# Side-chain substitutions in an antibody Fv directed at a HicB-like antitoxin

A surface that mixes aromatic rings, exposed strand backbone and charges of both signs poses a problem of matching: a binder must cover the nonpolar groups without leaving polar ones short of partners. Such a site was presented by the HicB-like antitoxin of toxin-antitoxin system domain-containing protein from Companilactobacillus mishanensis. Nothing was assayed; all structures and effects on binding were predicted by a model.

Target sequence: MKAVYPVTMIKCDRDYSPYYINIPDFDFSFHAENIVDAMETARQNICKRIMKLNREGKVIPKSNSIIPTTYQSDIITLIDIDTDKYLNLPEKKRFKVMF

Starting antibody Fv: VH: QVQLQQSGPGLVKPSGTLSLTCAVSGASITSGFEWSWVRQSPGRGLEWIGGIGPSGRAYYSPSLKSRVTMSVDQPKNQFSLHLTSVTAADTAVYYCARLQTPEDYWGQGTLVTVSS VL: DIQLTQSPSSLSVSVGDRVTITCRASQAIRIFLAWYQQKPGKAPKLLLYAASKLASGVPSRFSGSGSGTDFTLTISSLQPEDFATYYCQHYLRLEFFGGGTKVEIK

Predicted structure:
């Protein structure tokens, strides 16, 4: 399955993981060290959540290119995902190598 | 179903080191989330102590930063808290947690008493 | 650092009452405010985040509003299980908790 979802980022005043990331379609947030790590973490966790929703027979958020305005973020981007690529990686490599 | 189980001594002498461990089941400690310690006392209420990310980097409350260390033990799927130079003001219930919206997970709490 | 001031510090109320608790931030925090419920001897439990969004499994009688510095938690019709202490929390940069509001039986 291929899709895009918006991801919002705020740069915080923290010593480590200064980026706060939110993924509105999955109602999911986390902190990251840099933008590359943020994008890769977002992609992996979106795929993981889609796979869980699919196993549970629940509705998967549709692909969404609409930019959210409610978070007043510093950075907004679209993240492409491909769940077939996620399935082809070893579980440990998905978390370790991709970040 | 993520579960957090705390362990460690409930009594620490003044000037000593408070050490607690949180064992995580139902999720990998390296899952991309931050893992936190929070404490609660009658005089100070709820107080966030710090958080540690999947890389093992920690971020601490400014008021405690000089005395606190957190670490991850990946093989055991655990994270730990060390608070040095304790005084009676550090007597509290200590919780480990994963503070992730829209869900949170908390350990059972450990009362740590600092007493001679 | 951000200070969160809750009011009132305690309430005496009856089952069925509408309960309103306020939280004021010392500086603007946009919508990055959460509400927690805690019962004696238990860990806190997330009720609301992003000022107004319900956490998983939270009854719809709980609602939140506000942005910037002034935030409100409302319980539309208090139930017996809602007697607890309520904390606001800011979570964007650092984690800051309010002093709590105890909701107790009249």
């Amino acid at each position: 399955m291929k899709a895009v979802y918006p991801v919002t980022m705020i740069k915080c005043d923290r010593d480590y993981s200064p980026y706060y990331i939110n993924i509105p379609d999955f109602d999911f947030s986390f902190h990251a060290e840099n933008i590359v790590d943020a994008m890769e973490t977002a992609r992996q966790n979106i795929c993981k959540r889609i796979m869980k929703l699919n196993r549970e027979g629940k509705v998967i958020p549709k692909s969404n290119s609409i930019i959210p305005t409610t978070y007043q973020s510093d950075i907004i981007t679209l993240i492409d995902i491909d769940t077939d690529k996620y399935l082809n990686l070893p579980e440990k490599k998905r978390f370790k190598v991709m970040f | 179903q993520v579960q957090l189980q705390q362990s460690g001594p409930g009594l620490v002498k003044p000037s000593g080191t408070l050490s607690l461990t949180c064992a995580v089941s139902g999720a990998s400690i390296t899952s991309g989330f931050e893992w936190s310690w929070v404490r609660q006392s009658p005089g100070r209420g709820l107080e966030w102590i710090g958080g540690i990310g999947p890389s093992g980097r920690a971020y601490y409350s400014p008021s405690l930063k000089s005395r606190v260390t957190m670490s991850v033990d990946q093989p055991k799927n655990q994270f730990s808290l060390h608070l040095t130079s304790v005084t009676a003001a550090d007597t509290a219930v200590y919780y480990c947690a994963r503070l992730q919206t829209p869900e949170d997970y908390w350990g059972q709490g450990t009362l740590v008493t600092v007493s001679s | 650092d951000i200070q969160l001031t809750q009011s009132p510090s305690s309430l005496s109320v009856s089952v069925g009452d509408r309960v309103t608790i306020t939280c004021r931030a010392s500086q603007a925090i946009r919508i990055f405010l959460a509400w927690y419920q805690q019962k004696p001897g238990k860990a806190p439990k997330l009720l609301l985040y992003a000022a107004s969004k319900l956490a998983s499994g939270v009854p719809s009688r709980f609602s939140g509003s506000g942005s910037g510095t002034d935030f409100t938690l409302t319980i539309s019709s208090l139930q017996p299980e809602d007697f607890a202490t309520y904390y606001c929390q800011h979570y964007l940069r650092l984690e800051f908790f309010g002093g709590g509001t105890k909701v107790e039986i009249k």

Numbering ran sequentially along each chain shown, rather than by an antibody scheme. Binder residues are labelled heavy or light, and all others belong to the target. Each variant was built on, and compared with, the best design up to that point, called the reference.

At the outset, light Phe32 and light Leu92 lay against the target's Ile10 and Tyr20, while heavy Phe33 met Phe28. Salt bridges joined heavy Glu34 to Arg14, heavy Arg57 to Glu33, and light Lys53 to Asp27.

## Heavy p.Thr101Ile

The heavy p.Thr101Ile variant was predicted to bind the target far better. In CDR-H3, threonine had only grazed the strand residue Ser29, whereas isoleucine formed a backbone hydrogen bond with it. The pose shifted, and heavy Glu103 gained a salt bridge to Arg49. Since isoleucine's side chain cannot hydrogen-bond, it may have helped by reseating the loop. This variant became the reference.

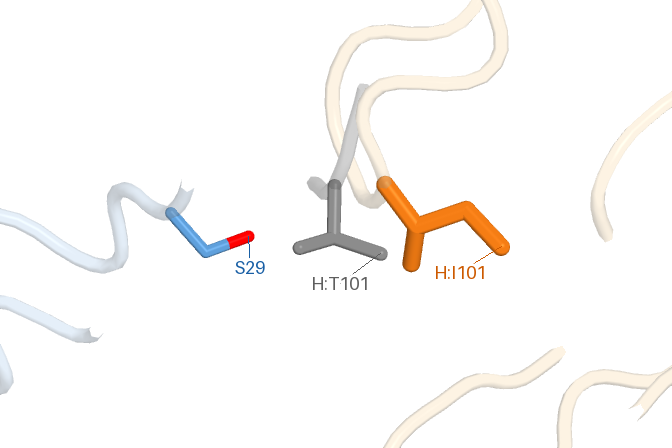
Heavy p.Thr101Ile beside Ser29, with the old side chain gray, the new one orange and target residues blue. Here and below, any dashes link polar atoms that lie close in one sampled model; only those that persist from model to model count as bonds in the text.

## Light p.Phe32Asp

The light p.Phe32Asp variant was expected to bind far less avidly than the reference. The CDR-L1 ring had covered Ile10 and Tyr20, but aspartate scarcely reached Tyr20, and in the altered pose light Leu92 also left Ile10. A short, charged side chain presumably made a poor cover for this nonpolar patch.

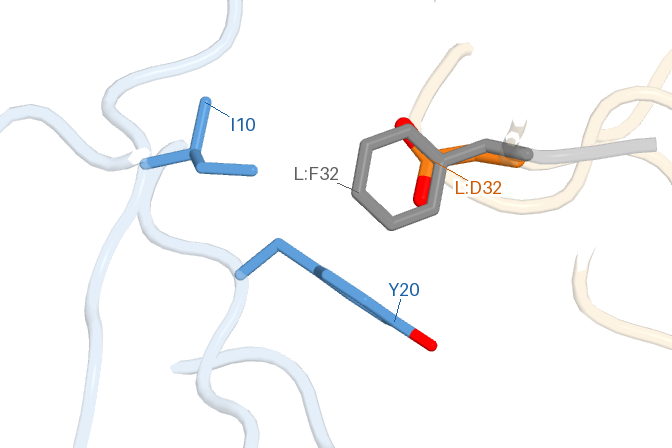
Light p.Phe32Asp with target Ile10 and Tyr20.

## Light p.Tyr49Val

Set against light p.Tyr49Val, the reference was predicted to remain the better binder. This framework tyrosine had both rested on Asp27 and hydrogen-bonded to it. Valine, shorter and without a hydroxyl, made no lasting contact, and a regained salt bridge from light Lys53 to Asp27 apparently did not compensate.

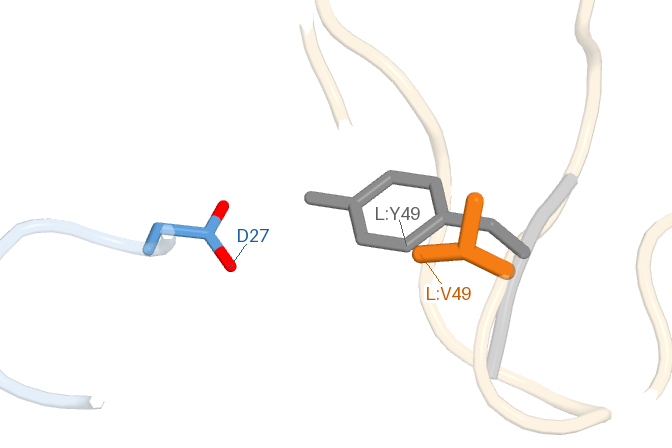
Light p.Tyr49Val with target Asp27.

## Heavy p.Tyr59Phe/light p.Leu92Tyr

Heavy p.Tyr59Phe/light p.Leu92Tyr was predicted to reduce affinity greatly. Heavy position 59, in CDR-H2, moved from Asp15 to Tyr16. In CDR-L3, the new tyrosine gave up leucine's contacts with Ile10, Tyr20 and His31, keeping Cys12 and engaging Asp13. The binder shifted and lost its salt bridge to Arg49. The larger ring may have fitted poorly, although the two substitutions could not be separated.

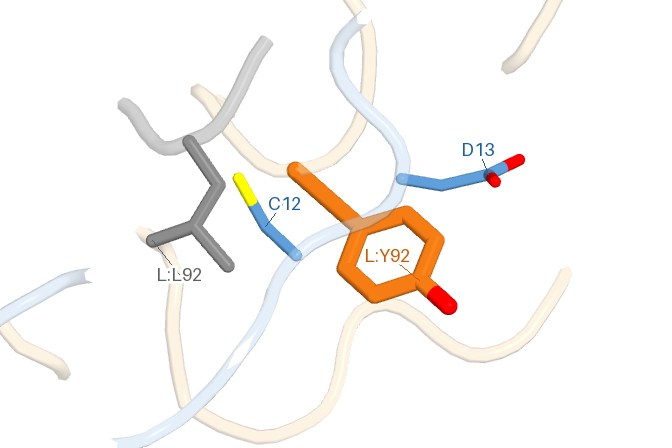
Light p.Leu92Tyr near Cys12 and Asp13, with the old binder laid onto the new pose.

## Light p.Phe32Met

After light p.Phe32Met, the binder was predicted to bind more loosely. Methionine touched Ile10 and Tyr20 just as phenylalanine had, so the contacts alone did not explain the loss. A flat, rigid ring may have suited the patch better than a flexible chain.

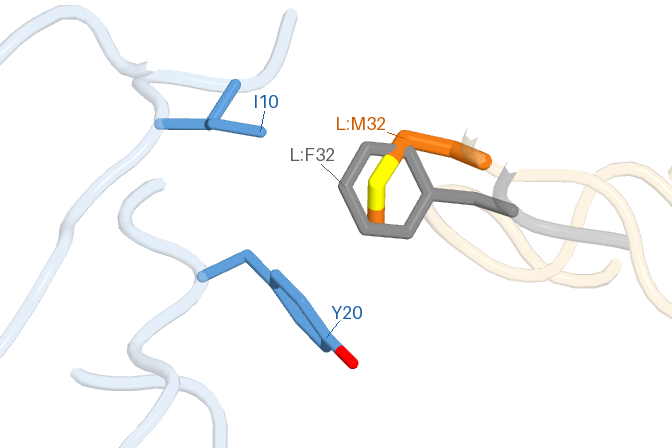
Light p.Phe32Met with target Ile10 and Tyr20.

## Heavy p.Gly32Thr/light p.Leu92Pro

The heavy p.Gly32Thr/light p.Leu92Pro variant was computed to bind the target worse. In CDR-H1, glycine had brushed His31, and threonine instead hydrogen-bonded to the backbone of Phe99. Proline lay against Cys12, Tyr20 and His31 but lost Ile10 and the backbone hydrogen bond to His31. Those losses were a plausible cause, though neither substitution was tested alone.

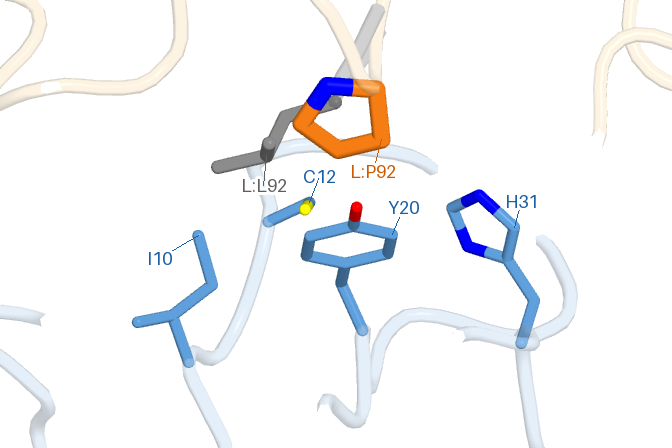
Light p.Leu92Pro with target Ile10, Cys12, Tyr20 and His31.

## Heavy p.Gly53Phe

The heavy p.Gly53Phe variant was predicted to bind more avidly than the reference. Glycine in CDR-H2 had made only glancing contact with Tyr16, whereas the ring spread over His31, Ala32 and Glu33, probably filling vacant space. As the pose adjusted, heavy Glu34 exchanged its salt bridge to Arg14 for contacts with Tyr16. The substitution was carried forward.

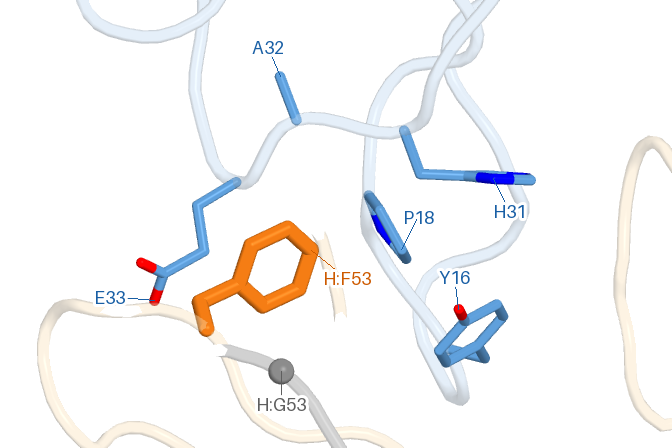
Heavy p.Gly53Phe among target Tyr16, Pro18, His31, Ala32 and Glu33.

## Light p.Leu94Phe

Set against light p.Leu94Phe, the reference was expected to be the better binder. Both CDR-L3 side chains lay against His31, so the added bulk found no new partner. Meanwhile heavy Glu34 lost Tyr16 and heavy Tyr59 lost Glu33, suggesting that the ring disturbed its neighbours.

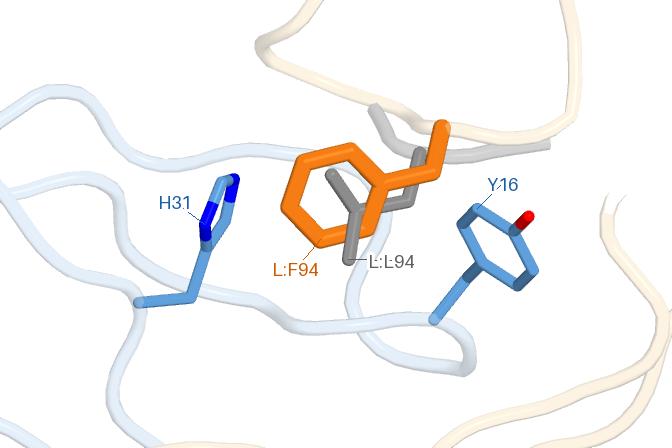
Light p.Leu94Phe with target Tyr16 and His31.

## Heavy p.Phe53His/light p.Glu95Leu

Heavy p.Phe53His/light p.Glu95Leu was predicted to reduce affinity. The smaller, more polar histidine kept none of phenylalanine's hold on His31, Ala32 and Glu33. Leucine in CDR-L3 lost glutamate's marginal contact with Tyr16, and the pose moved. The result was consistent with a useful ring at heavy position 53, without isolating its effect.

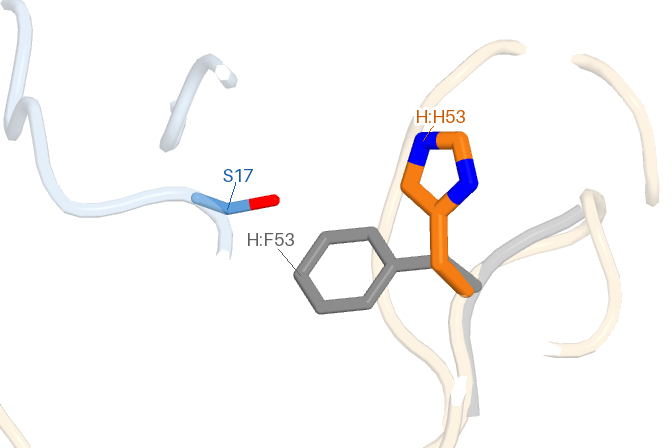
Heavy p.Phe53His near Ser17, with the old binder laid onto the new pose.

## Heavy p.Ile101Gln

After heavy p.Ile101Gln, the binder was expected to bind about as before. Glutamine preserved the main-chain pairing with Ser29 and added a hydrogen bond to Tyr20, while heavy Glu34 and heavy Trp48 lost Tyr16. The position thus seemed to tolerate a neutral polar side chain. Isoleucine was retained.

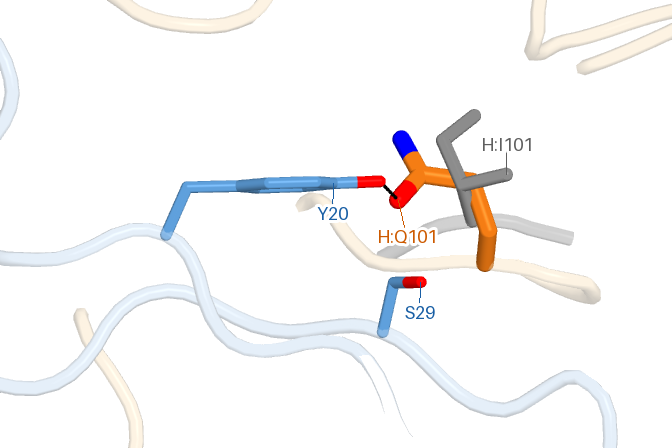
Heavy p.Ile101Gln with target Tyr20 and Ser29.

## Light p.Leu92Phe

The light p.Leu92Phe variant was predicted to bind far worse. Leucine had nestled against Ile10 and Tyr20, with its backbone bonded to His31. With phenylalanine, the complex could not be modelled reliably, so no new contacts could be read. Together with the earlier tyrosine variant, this suggested too little room for a ring.

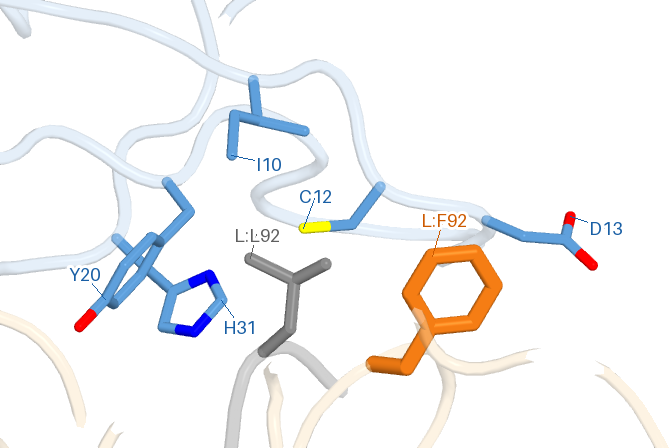
Light p.Leu92Phe with target Ile10, Cys12, Asp13, Tyr20 and His31.

## Heavy p.Ile101Asp

The heavy p.Ile101Asp variant was expected to bind far less avidly than the reference. Aspartate kept the main-chain pairing with Ser29 and hydrogen-bonded to Tyr20, as glutamine had, so contacts did not account for the difference between them. The cost of shielding a negative charge from water was a possible explanation.

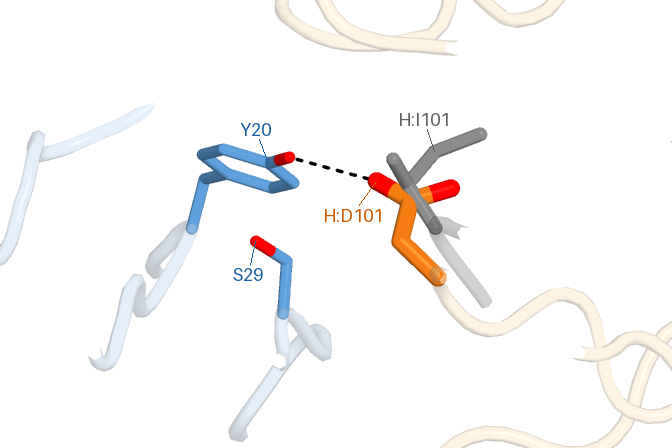
Heavy p.Ile101Asp with target Tyr20 and Ser29.

## Heavy p.Gln100Asn

With heavy p.Gln100Asn, the reference was predicted to be outperformed. The shorter CDR-H3 amide still lay on Phe30, and heavy Pro102 gained contact with Asp27, although heavy Glu34 and heavy Trp48 lost Tyr16. A compact side chain perhaps let the loop settle more comfortably against the strand. This variant became the reference.

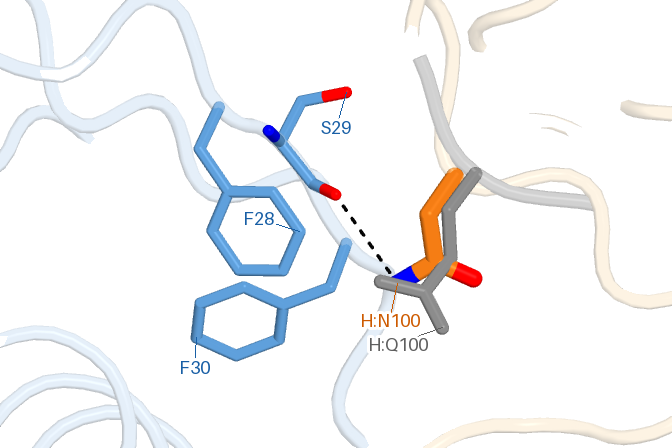
Heavy p.Gln100Asn with target Phe28, Ser29 and Phe30.

## Heavy p.Gly32Gln

Heavy p.Gly32Gln was predicted to reduce affinity. Glycine had lightly touched His31 and the helix residue Thr41. Glutamine pressed against Thr41, but heavy Phe33 lost its own contact there, so the new side chain may have displaced a better partner.

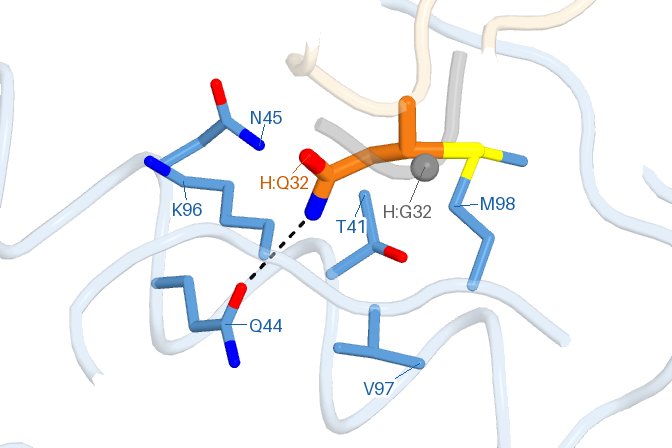
Heavy p.Gly32Gln with target Thr41, Gln44, Asn45, Lys96, Val97 and Met98.

## Heavy p.Tyr59Ser/p.Asn100Thr

After heavy p.Tyr59Ser/p.Asn100Thr, the binder was predicted to bind more tightly. Serine traded tyrosine's contacts with Tyr16 and Glu33 for a hydrogen bond to Arg14. Threonine kept Phe30 and also reached Phe28, rings that could suit its methyl group. Heavy Glu34 recovered its salt bridge to Arg14, and heavy Phe53 extended onto Tyr16 and Pro18. Neither substitution could be credited alone, and both were carried forward.

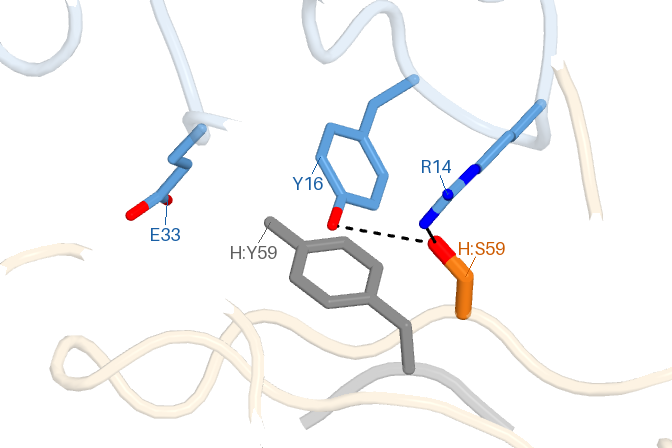
Heavy p.Tyr59Ser with target Arg14, Tyr16 and Glu33.

## Heavy p.Ser55Thr

The heavy p.Ser55Thr variant was computed to bind about equally well. Either hydroxyl in CDR-H2 hydrogen-bonded to Glu33, and threonine's extra packing against that residue brought no evident benefit. Serine was kept.

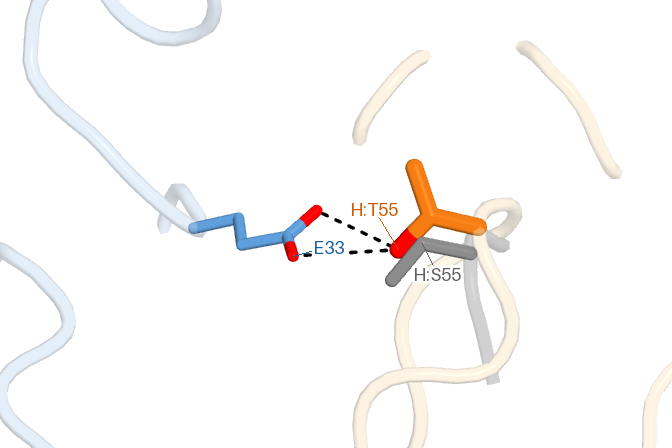
Heavy p.Ser55Thr with target Glu33.

## Heavy p.Phe33Tyr

The heavy p.Phe33Tyr variant was expected to bind about as well as the reference. The CDR-H1 ring stayed on Phe28, Phe30 and Thr41 and added a hydrogen bond to Asn45, which may merely have replaced bonds to water. Phenylalanine was kept.

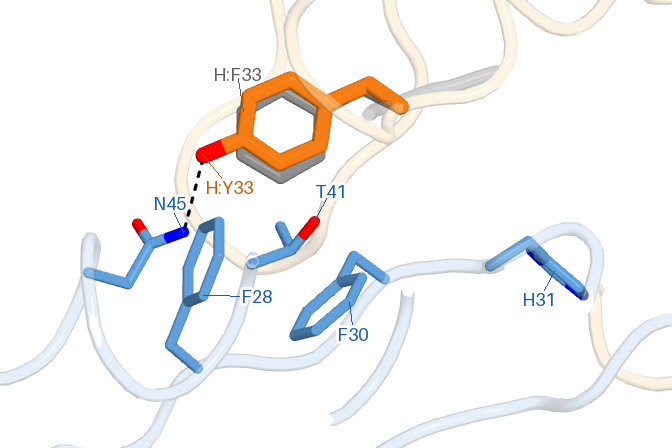
Heavy p.Phe33Tyr with target Phe28, Phe30, His31, Thr41 and Asn45.

## The resulting design and the preferences of the site

The best design carried heavy p.Gly53Phe/p.Tyr59Ser/p.Gln100Thr/p.Thr101Ile and an unchanged light chain. Its interface was modelled with confidence, and it was predicted to bind far better than the starting Fv.

Final sequence: VH: QVQLQQSGPGLVKPSGTLSLTCAVSGASITSGFEWSWVRQSPGRGLEWIGGIFPSGRASYSPSLKSRVTMSVDQPKNQFSLHLTSVTAADTAVYYCARLTIPEDYWGQGTLVTVSS VL: DIQLTQSPSSLSVSVGDRVTITCRASQAIRIFLAWYQQKPGKAPKLLLYAASKLASGVPSRFSGSGSGTDFTLTISSLQPEDFATYYCQHYLRLEFFGGGTKVEIK

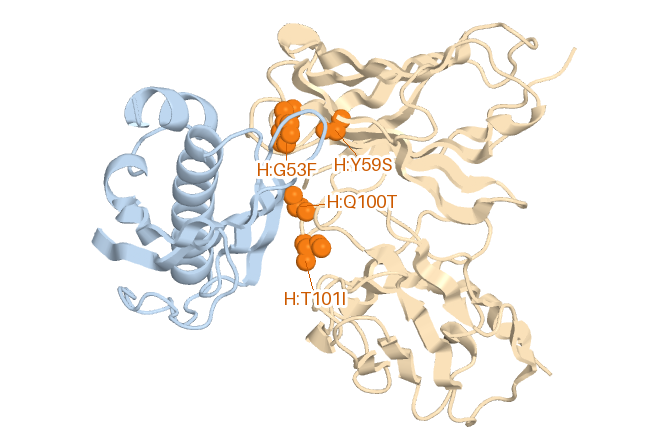
The final complex, with the target pale blue, the binder pale orange and side chains that differ from the start shown as orange spheres.

The predictions favored nonpolar cover for the target's strands: phenylalanine at light 32 and leucine at light 92 over Ile10 and Tyr20, phenylalanine at heavy 53 over His31 to Glu33, and phenylalanine or tyrosine at heavy 33 over Phe28 and Phe30. In CDR-H3, they favored a compact residue at heavy 100 and isoleucine or glutamine at heavy 101, pairing with the Ser29 backbone. Around this core, the preferred design offered light Tyr49 to Asp27, a small hydroxyl at heavy 55 to Glu33, heavy Glu34 and heavy Ser59 to Arg14, and heavy Glu103 to Arg49.

The predictions disfavored aspartate at light 32 or heavy 101, rings at light 92 or 94, shortening light Tyr49 and enlarging heavy Gly32. An additional hydrogen bond was not, by itself, enough to raise predicted affinity.